The target is a DUF982 domain-containing protein from Paracoccaceae.

Target sequence: MEDQATGLRTIRPVAYQETDNRFRIVSDANGMGKALIEHCDFFDTNYLRAARSCIAFAEGNATPEKVRADFIQALMSAGVFVREG

Starting antibody Fv, with heavy chain (HC) and light chain (LC) each numbered sequentially: VH: QVQLQQSGPRLVRPSQTLSLTCAISGDSISNSRAVWSWIRQSPSRGLEWLGRTYYDGRWYNDYAVSVKSRITVNPDTSRNQFTLQLNSVTPEDTALYYCARMGLESVLSLIPFIAYWGQGTLVTVSS VL: QSALTQPASVSGSPGQSITISCTGTSSNIGGGQFVNWYQQHPDKAPKVLLYEDSKRASGVSSRFSGSKSGNTASLTISGLQAEDQADYHCSSYASSGQLVFGGGTKLTVL

In silico complex, binder last:
């Protein structure tokens, strides 16, 4: 799925708890990449999988469903609360 | 702009500890987008990653399985440097040792690679 | 003994194209892990050529290209020049988070 205004590939949005009082919503590779860098350990296995998936997704080489699942798993591995949805 | 300057002895006797230092200029050792590593090179084994230290809210250390029981990599924030200590060396540890900075590029780059290498220190382990 | 397997040597004539392979397993290449390539001239530290399989580092000629399929990554050098004579190393992050290297390939330009 692409955002018609930008031409970017998108995923079904993910809401995650950025702070005690704030949720942030991501829907594209840049948003996922920023969240991963800000919350995850660079060498955690789930981070590495999500990072590879994000790059592949941005290049048209991974499905939105795959990258979304990998992204959620990486955030959960880092102890970040994710709203399923 | 980032430069890595190595120092330490070039000859170490068997069973002793090999110690090397890598001084950093043009970046901070506490830069959370950087990973500080030691790598060695020998004719028989080629390039071999030994370990890393990095800061991401706290200090992390990861070591290669082959040397994990003998290696320590320590950051020194006050001197902006990091060290390698390899205990109980044998002649098999004779190699050219490099420190390196692994980092992320500016665009969507999520997996570090080595862009900066120290000058190399040939360490001979011999009686 | 190296986690990634490269040919020990390759050779080519000026102007030709050559390909250097880097083969691993599902735990270090075949699971989608990105491969980096380093060039090393005699008595010099390695220098990054390619990262994330095929992206060229700053200042690297478009004669260098990379690809990956299954468990094998490839570095291709087109329009071979004398200054390309060097050692070439591949690397990846294994699923364990270990940084691994190939054994290196000596390229001779004849």
């Amino acid at each position: 799925m692409e955002d018609q205004a930008t031409g970017l590939r998108t995923i079904r949005p993910v809401a995650y708890q950025e702070t005690d009082n704030r949720f942030r919503i991501v829907s594209d590779a840049n948003g996922m990449g920023k969240a991963l860098i800000e919350h995850c350990d660079f060498f955690d296995t789930n981070y590495l999988r999500a990072a590879r998936s994000c790059i592949a997704f941005a290049e048209g080489n991974a499905t939105p469903e795959k990258v979304r699942a990998d992204f959620i798993q990486a955030l959960m591995s880092a102890g970040v609360f994710v709203r399923e949805g | 702009q980032v430069q890595l300057q190595q120092s330490g002895p070039r000859l170490v006797r068997p069973s002793q500890t090999l110690s090397l230092t890598c001084a950093i200029s043009g970046d901070s050792i506490s830069n959370s987008r950087a990973v500080w590593s030691w790598i060695r090179q020998s004719p028989s084994r080629g390039l071999e990653w030994l370990g890393r230290t990095y800061y991401d809210g706290r200090w992390y250390n990861d070591y290669a399985v082959s040397v994990k029981s003998r290696i320590t990599v320590n950051p020194d924030t006050s001197r902006n440097q990091f060290t390698l200590q390899l205990n109980s060396v044998t002649p098999e540890d004779t190699a050219l040792y490099y420190c390196a900075r692994m980092g992320l590029e500016s665009v969507l780059s999520l997996i570090p690679f080595i862009a900066y290498w120290g000058q190399g220190t040939l360490v001979t382990v011999s009686s | 003994q190296s986690a990634l397997t490269q040919p020990a040597s390759v050779s080519g004539s000026p102007g030709q194209s050559i390909t250097i392979s880097c083969t691993g397993t599902s735990s270090n290449i075949g699971g989608g892990q990105f491969v980096n390539w380093y060039q090393q001239h005699p008595d010099k530290a390695p220098k990054v050529l390619l990262y994330e399989d095929s992206k060229r580092a700053s200042g690297v000629s478009s004669r260098f290209s990379g690809s990956k399929s299954g468990n094998t990554a490839s570095l291709t050098i087109s329009g071979l020049q004398a200054e390309d004579q060097a050692d070439y190393h591949c690397s990846s992050y294994a699923s364990s988070g270990q940084l691994v290297f190939g054994g290196g390939t000596k390229l001779t330009v004849l």

All structures and binding changes described here are computed predictions, and none has been tested by experiment.

Problem: What happens when L becomes Y at HC position 108, in CDR-H3?

Solution: Computed binding stays about the same. The leucine only grazes target N30, and the tyrosine finds no lasting partner, so the larger ring seems to add nothing useful. The starting design remains the parent, the best design so far and the basis for the next candidate.

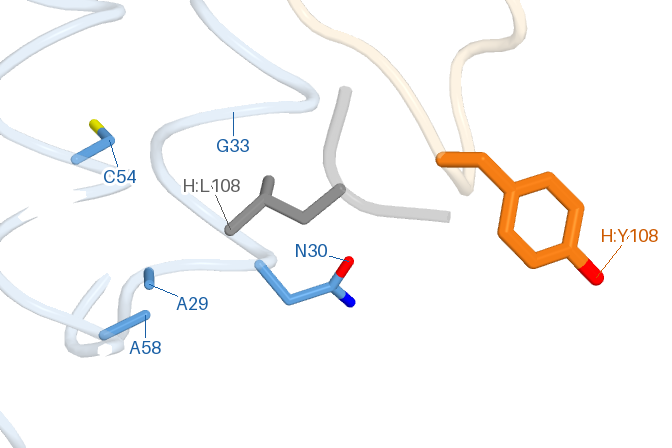
L to Y at HC position 108 is shown with target A29, N30 and G33, with the old side chain gray, the new one orange and target residues blue. Each close-up shows one of several predicted models, with close polar atoms joined by dashes; the discussion ignores those that don't recur across predictions.

Problem: How does the candidate with S to W at HC position 109, also in CDR-H3, fare?

Solution: There is little change in computed binding, and the parent is kept. The serine brushes target I37, whereas the much larger tryptophan makes no stable contact. Elsewhere, HC Y54 gains packing on target F42 and HC L108 on target A29, but HC L104 leaves target I37, and LC E52 approaches the like-charged target E59. These shifts may offset one another.

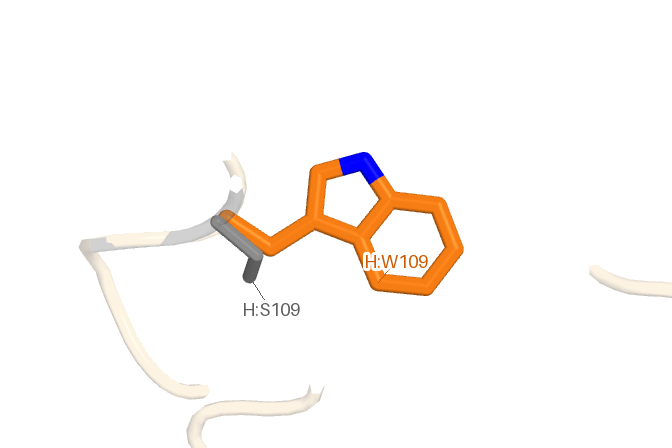
S to W at HC position 109 is shown with no target residue near enough to draw.

Problem: What does Y to F at HC position 54, in CDR-H2, do?

Solution: Computed binding goes down, so the tyrosine stays. In the parent it hydrogen-bonds to target D41 and rests against target F43. Phenylalanine keeps the ring but lacks the hydroxyl, which suggests that the hydrogen bond matters. The candidate cannot be placed reliably on the target, so its own contacts are uncertain.

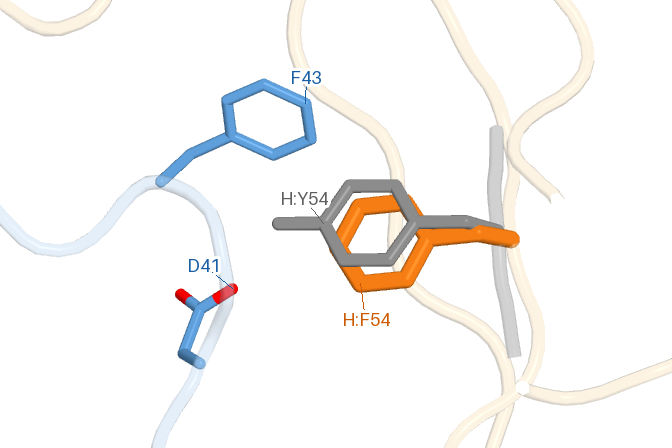
Y to F at HC position 54 is laid onto the parent's pose, beside target D41 and F43.

Problem: In CDR-H3, what follows from L to F at HC position 110?

Solution: The mutation sends computed binding down and is dropped. The leucine sits among the target's helical residues G33, I37, A51 and I55, while its backbone hydrogen-bonds to target Y47. No dependable arrangement emerges with phenylalanine. A rigid ring may be too bulky for this nonpolar patch.

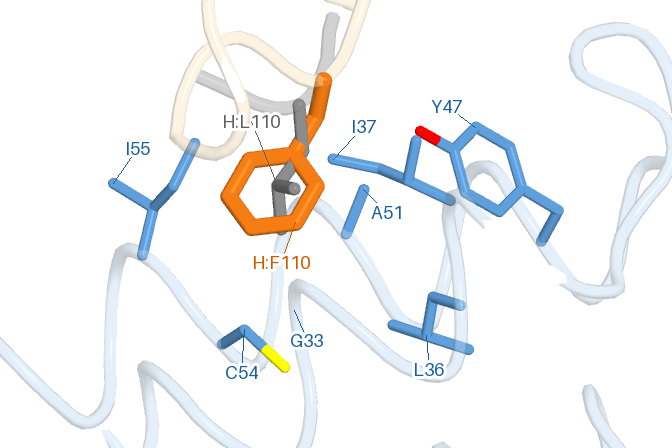
L to F at HC position 110 appears among target G33, I37, Y47, A51 and I55.

Problem: How does L to F at HC position 108 compare with the parent?

Solution: Computed binding holds roughly level, and the leucine is retained. Its faint contact with target N30 gives way to no consistent contact at all. Phenylalanine thus behaves like tyrosine here: with or without a hydroxyl, an aromatic ring offers no apparent advantage.

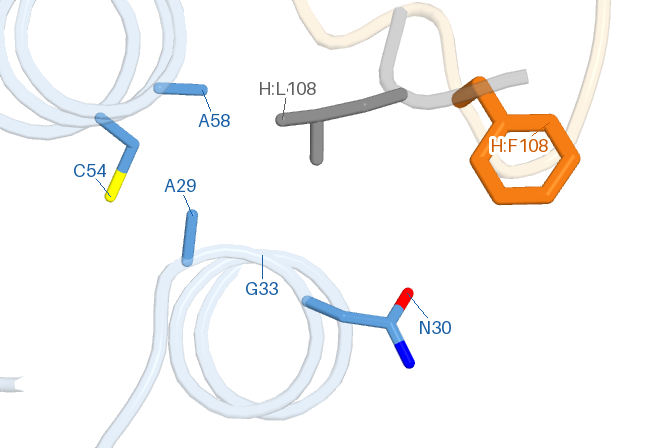
L to F at HC position 108 is drawn with target A29, N30 and G33.

Problem: What is the effect of L to V at HC position 104, in CDR-H3?

Solution: Computed binding goes up sharply, and this candidate becomes the parent. Valine packs against target I37 and F42, just as leucine does, so the contact differences lie elsewhere. HC R33 now meets target I37 and HC V107 meets target N30 and G33, although HC L110 loses target I55. The shorter, beta-branched side chain plausibly lets the surrounding loops settle against the helix while still covering the same hydrophobic spot.

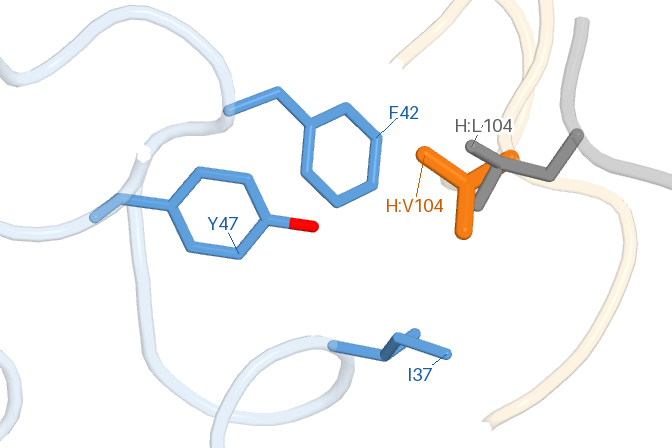
L to V at HC position 104 is seen beside target I37, F42 and Y47.

Problem: With HC V104 in place, what comes of L to N at HC position 108?

Solution: Computed binding goes down steeply, and the mutation is discarded. In this parent the leucine lies against target A29, while the asparagine candidate has no trustworthy placement. Since both aromatic rings are tolerated here, albeit in the earlier parent, the position may need a sizeable nonpolar surface that a small polar amide cannot supply.

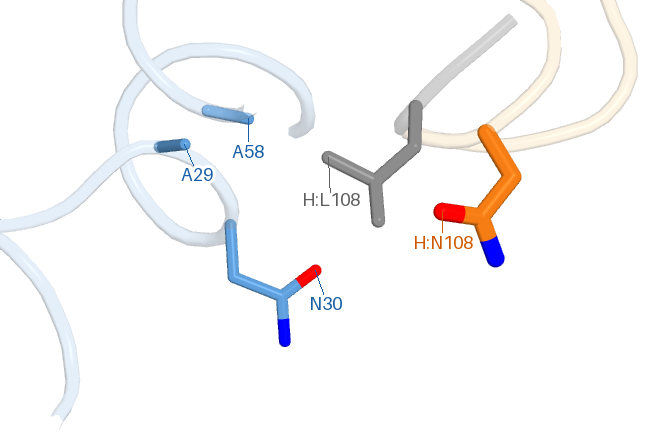
L to N at HC position 108 is shown with target A29, N30 and A58.

Problem: How does the design respond to R to V at HC position 33, in CDR-H1?

Solution: Its computed binding goes down, leaving the parent as it is. Arginine leans on target I37, but valine only skims target I37 and F42. Although charged at its tip, arginine has a long hydrocarbon stem that can serve in packing, and valine probably lacks the reach to replace it.

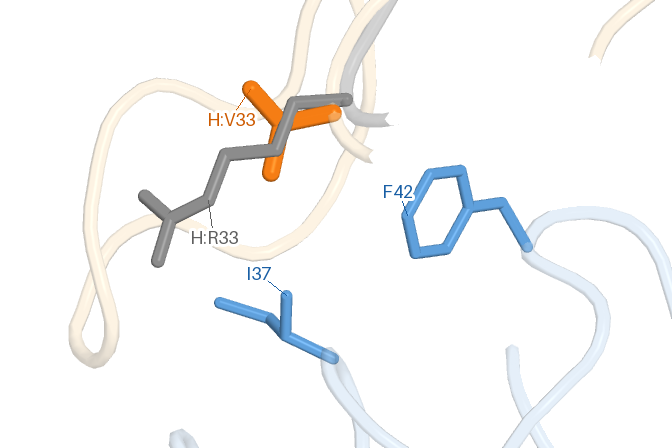
R to V at HC position 33 appears beside target I37 and F42.

Problem: Back in CDR-H3, what happens with L to V at HC position 110?

Solution: Computed binding goes down a long way, and the parent keeps its leucine. That residue lies against target G33, I37 and A51, with its backbone hydrogen-bonded to target Y47. Where the valine candidate sits on the target is uncertain, but its shorter side chain may fail to span this patch. Since the larger phenylalanine also does worse, in the earlier parent, leucine's size and shape seem a close match for the site.

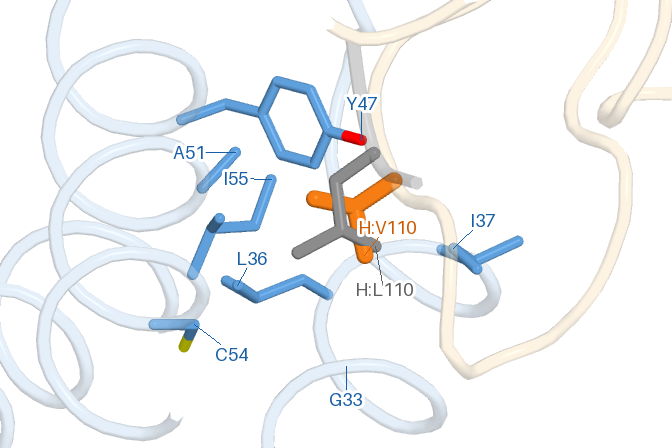
L to V at HC position 110 is shown among target G33, I37, Y47 and A51.

Problem: What does R to Y at HC position 52, in CDR-H2, bring about?

Solution: Computed binding goes up, and the mutation joins HC V104 in the parent. Arginine packs against target F43; tyrosine keeps that contact and adds a hydrogen bond to target D41. Its ring and hydroxyl seem well matched to a loop that offers both an aromatic group and a carboxylate. In addition, HC V35 gains packing on target F42, HC Y54 hydrogen-bonds to that residue's backbone, and LC Y93 reaches target L48.

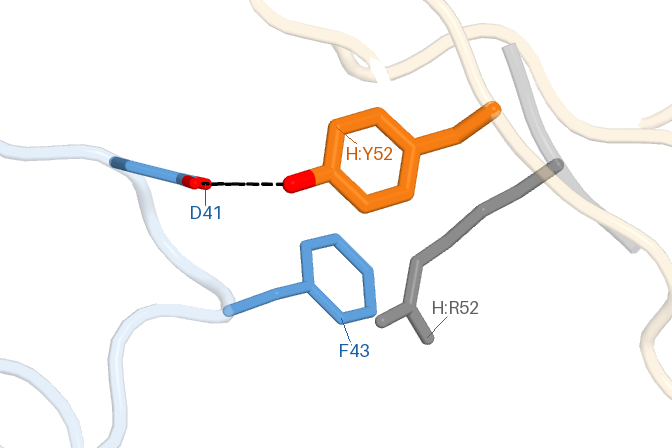
R to Y at HC position 52 is drawn with target D41 and F43.

Problem: Where does R to F at HC position 58, also in CDR-H2, leave the design?

Solution: Computed binding is essentially unchanged, so the mutation is not carried forward. The arginine makes only glancing contact with target A78, and the phenylalanine has no steady partner. This position is probably too peripheral for the exchange of a charge for a ring to matter.

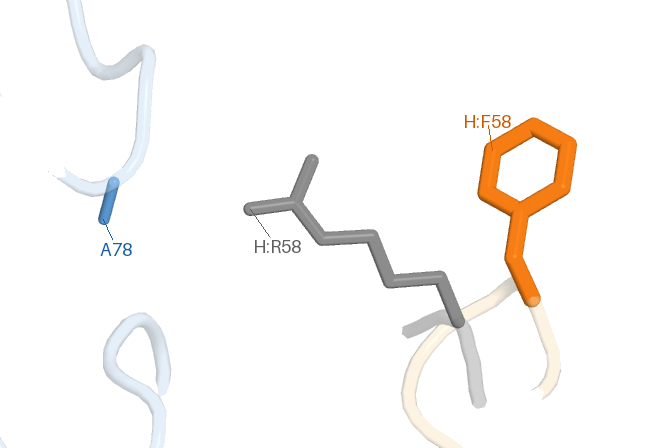
R to F at HC position 58 is shown with target A78.

Problem: What happens with E to W at LC position 52, in CDR-L2?

Solution: Computed binding goes down by a wide margin, and the glutamate stays. It only just reaches target I55, whereas tryptophan packs against that residue. HC I111 also gains packing on target R52 and I55, while HC L108 loses target N30. These contacts do not explain so large a drop, and they show that added packing need not improve a design.

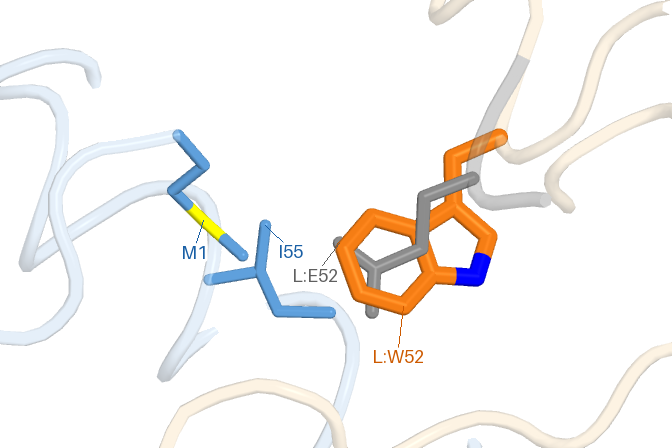
E to W at LC position 52 is seen with target M1 and I55.

Problem: How does I to A at HC position 111, in CDR-H3, turn out?

Solution: With alanine, computed binding goes down, so the parent keeps isoleucine. That side chain lightly touches target L48, A51, R52 and I55, and alanine retains only the touch on I55. Several light contacts may together give useful coverage of this helix.

Other contacts shift too. HC Y54 loses its hydrogen bonds to target D41 and the F42 backbone, and HC Y60 leaves target D41. Meanwhile HC R33 forms a salt bridge with target E38, HC W49 meets target F43, and HC Y52 packs against target D41.

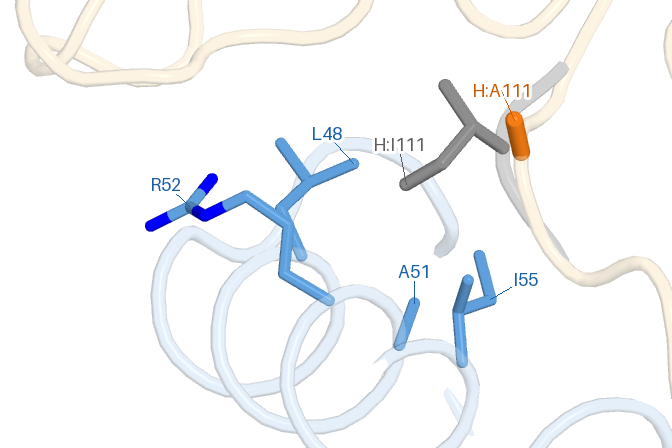
I to A at HC position 111 appears with target L48, A51, R52 and I55.

Problem: What is the result of M to I at HC position 102, in CDR-H3?

Solution: Computed binding goes up, making this candidate the parent, with HC V104 and Y52 retained. Both methionine and isoleucine lie against target F43, but the branched, less flexible isoleucine may give the ring a firmer seat.

The surrounding changes match those of the HC A111 candidate: the salt bridge from HC R33 to target E38 and the packing by HC W49 and Y52 appear, while the same HC Y54 and Y60 contacts vanish. Because that rearrangement accompanies both a loss and a gain, it cannot by itself explain either.

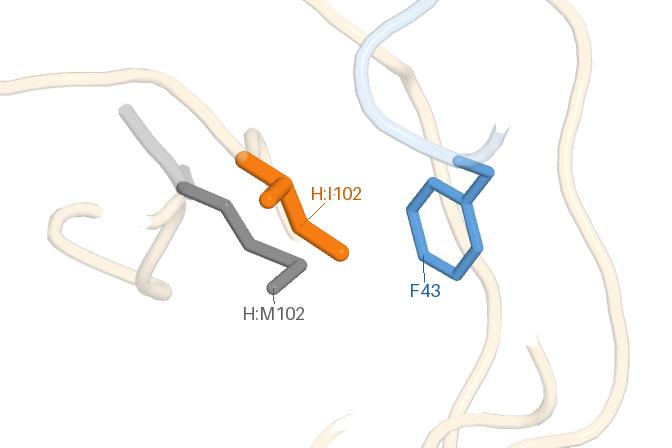
M to I at HC position 102 is drawn beside target F43.

Problem: In this parent, what does R to Y at HC position 33 do?

Solution: Computed binding hardly moves, and arginine is kept. Tyrosine preserves the packing on target I37 and replaces the salt bridge to target E38 with packing, while HC Y54 loses a hydrogen bond to the backbone of target C40. Taken with the earlier valine result, this suggests that reach matters more than positive charge here.

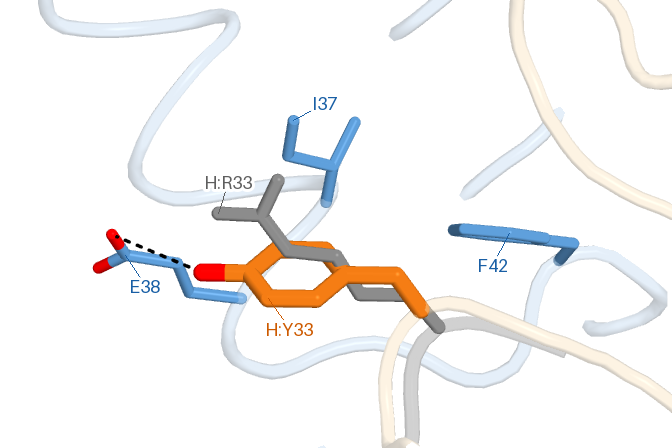
R to Y at HC position 33 is shown with target I37, E38 and F42.

Problem: How does the candidate with E to D at LC position 52 compare?

Solution: Its computed binding goes down markedly, and the parent stands. Here the glutamate packs against target I55, whereas the shorter aspartate forms a salt bridge with target R52. The LC G32 backbone also hydrogen-bonds to that arginine, but LC K68 brings a like charge near it. LC F34 trades target I55 for L48, HC Y52 loses its packing on target D41, and HC Y54 loses its bond to the target C40 backbone.

The new salt bridge apparently cannot pay for this disruption. Since tryptophan also fares badly, the site may depend on glutamate's particular combination of length and polarity.

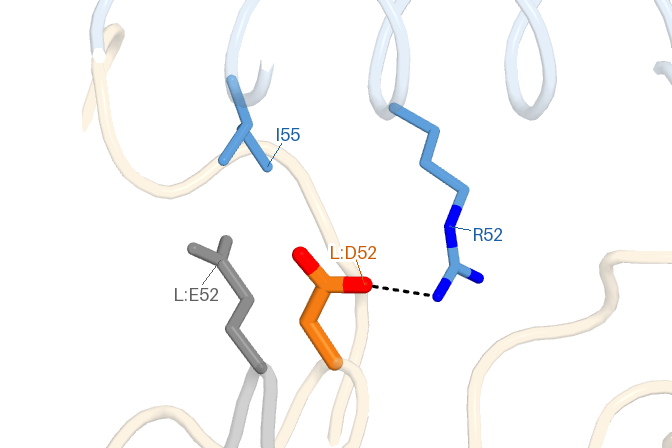
E to D at LC position 52 appears beside target R52 and I55.

Problem: What comes of V to F at HC position 104?

Solution: This mutation takes computed binding far down and is rejected. Valine nestles against target I37 and F42, while the phenylalanine candidate cannot be positioned with confidence. Valine outperforms both leucine and phenylalanine, which points to a tight space suited to a compact hydrophobic side chain.

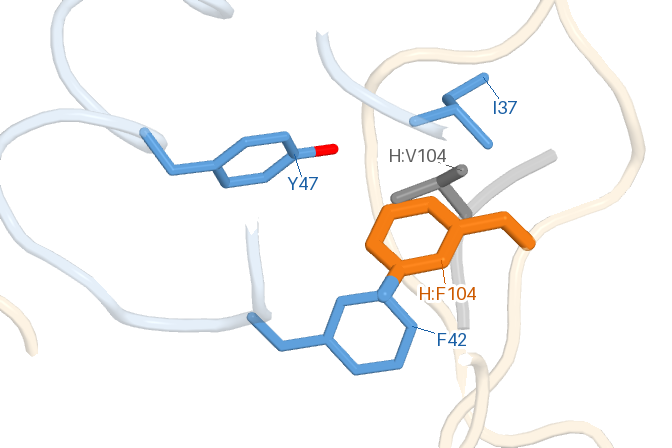
V to F at HC position 104 is seen with target I37, F42 and Y47.

Problem: What is the effect of D to H at HC position 56, in CDR-H2?

Solution: Computed binding remains much the same, and the parent is unchanged. Aspartate merely brushes target H39. Histidine packs against target E38 and H39 and hydrogen-bonds to the E38 backbone, while HC Y52 loses its packing on target D41. That loss, or the cost of stripping water from polar groups, may cancel the new contacts.

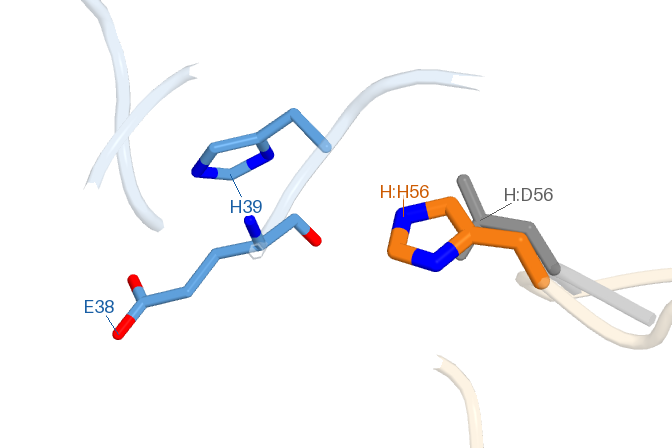
D to H at HC position 56 is drawn with target E38 and H39.

The best design overall carries three HC mutations: L to V at position 104, R to Y at position 52 and M to I at position 102. Its computed binding is far above that of the start, and its interface is modeled with confidence.

Final sequence: VH: QVQLQQSGPRLVRPSQTLSLTCAISGDSISNSRAVWSWIRQSPSRGLEWLGYTYYDGRWYNDYAVSVKSRITVNPDTSRNQFTLQLNSVTPEDTALYYCARIGVESVLSLIPFIAYWGQGTLVTVSS VL: QSALTQPASVSGSPGQSITISCTGTSSNIGGGQFVNWYQQHPDKAPKVLLYEDSKRASGVSSRFSGSKSGNTASLTISGLQAEDQADYHCSSYASSGQLVFGGGTKLTVL

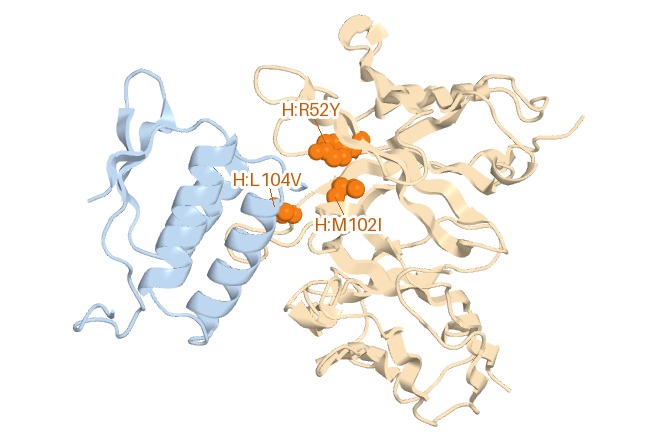
The whole final complex is shown with the target pale blue, the binder pale orange and the side chains that differ from the start as orange spheres.

The predictions favor a binder that covers both the target's C40 to F43 loop and the neighboring helices. Target F43 is surrounded by nonpolar and aromatic side chains from HC V35, W49, Y52 and I102 and LC Y93 and L99, with isoleucine preferred to methionine at HC 102. Tyrosines suit HC 52 and 54, where they combine packing with hydrogen bonds to target D41 and the C40 backbone, respectively.

Along the helices, the predictions favor aliphatic side chains of well-matched size: a compact valine at HC 104 against target I37 and F42, leucine at HC 110 among target G33, I37, A51 and C54, and isoleucine at HC 111 against target I55. HC V107 and L108 extend this cover toward target N30. HC 33 appears to need a side chain long enough to reach target I37, and LC 52 does best as glutamate.

The changes to avoid, by these predictions, are extra bulk at HC 104, a larger or smaller residue at HC 110, a small polar residue at HC 108, shortening HC 33 or 111, removing the HC Y54 hydroxyl, and tryptophan or aspartate at LC 52. Aromatic rings at HC 58, 108 and 109 bring no computed gain.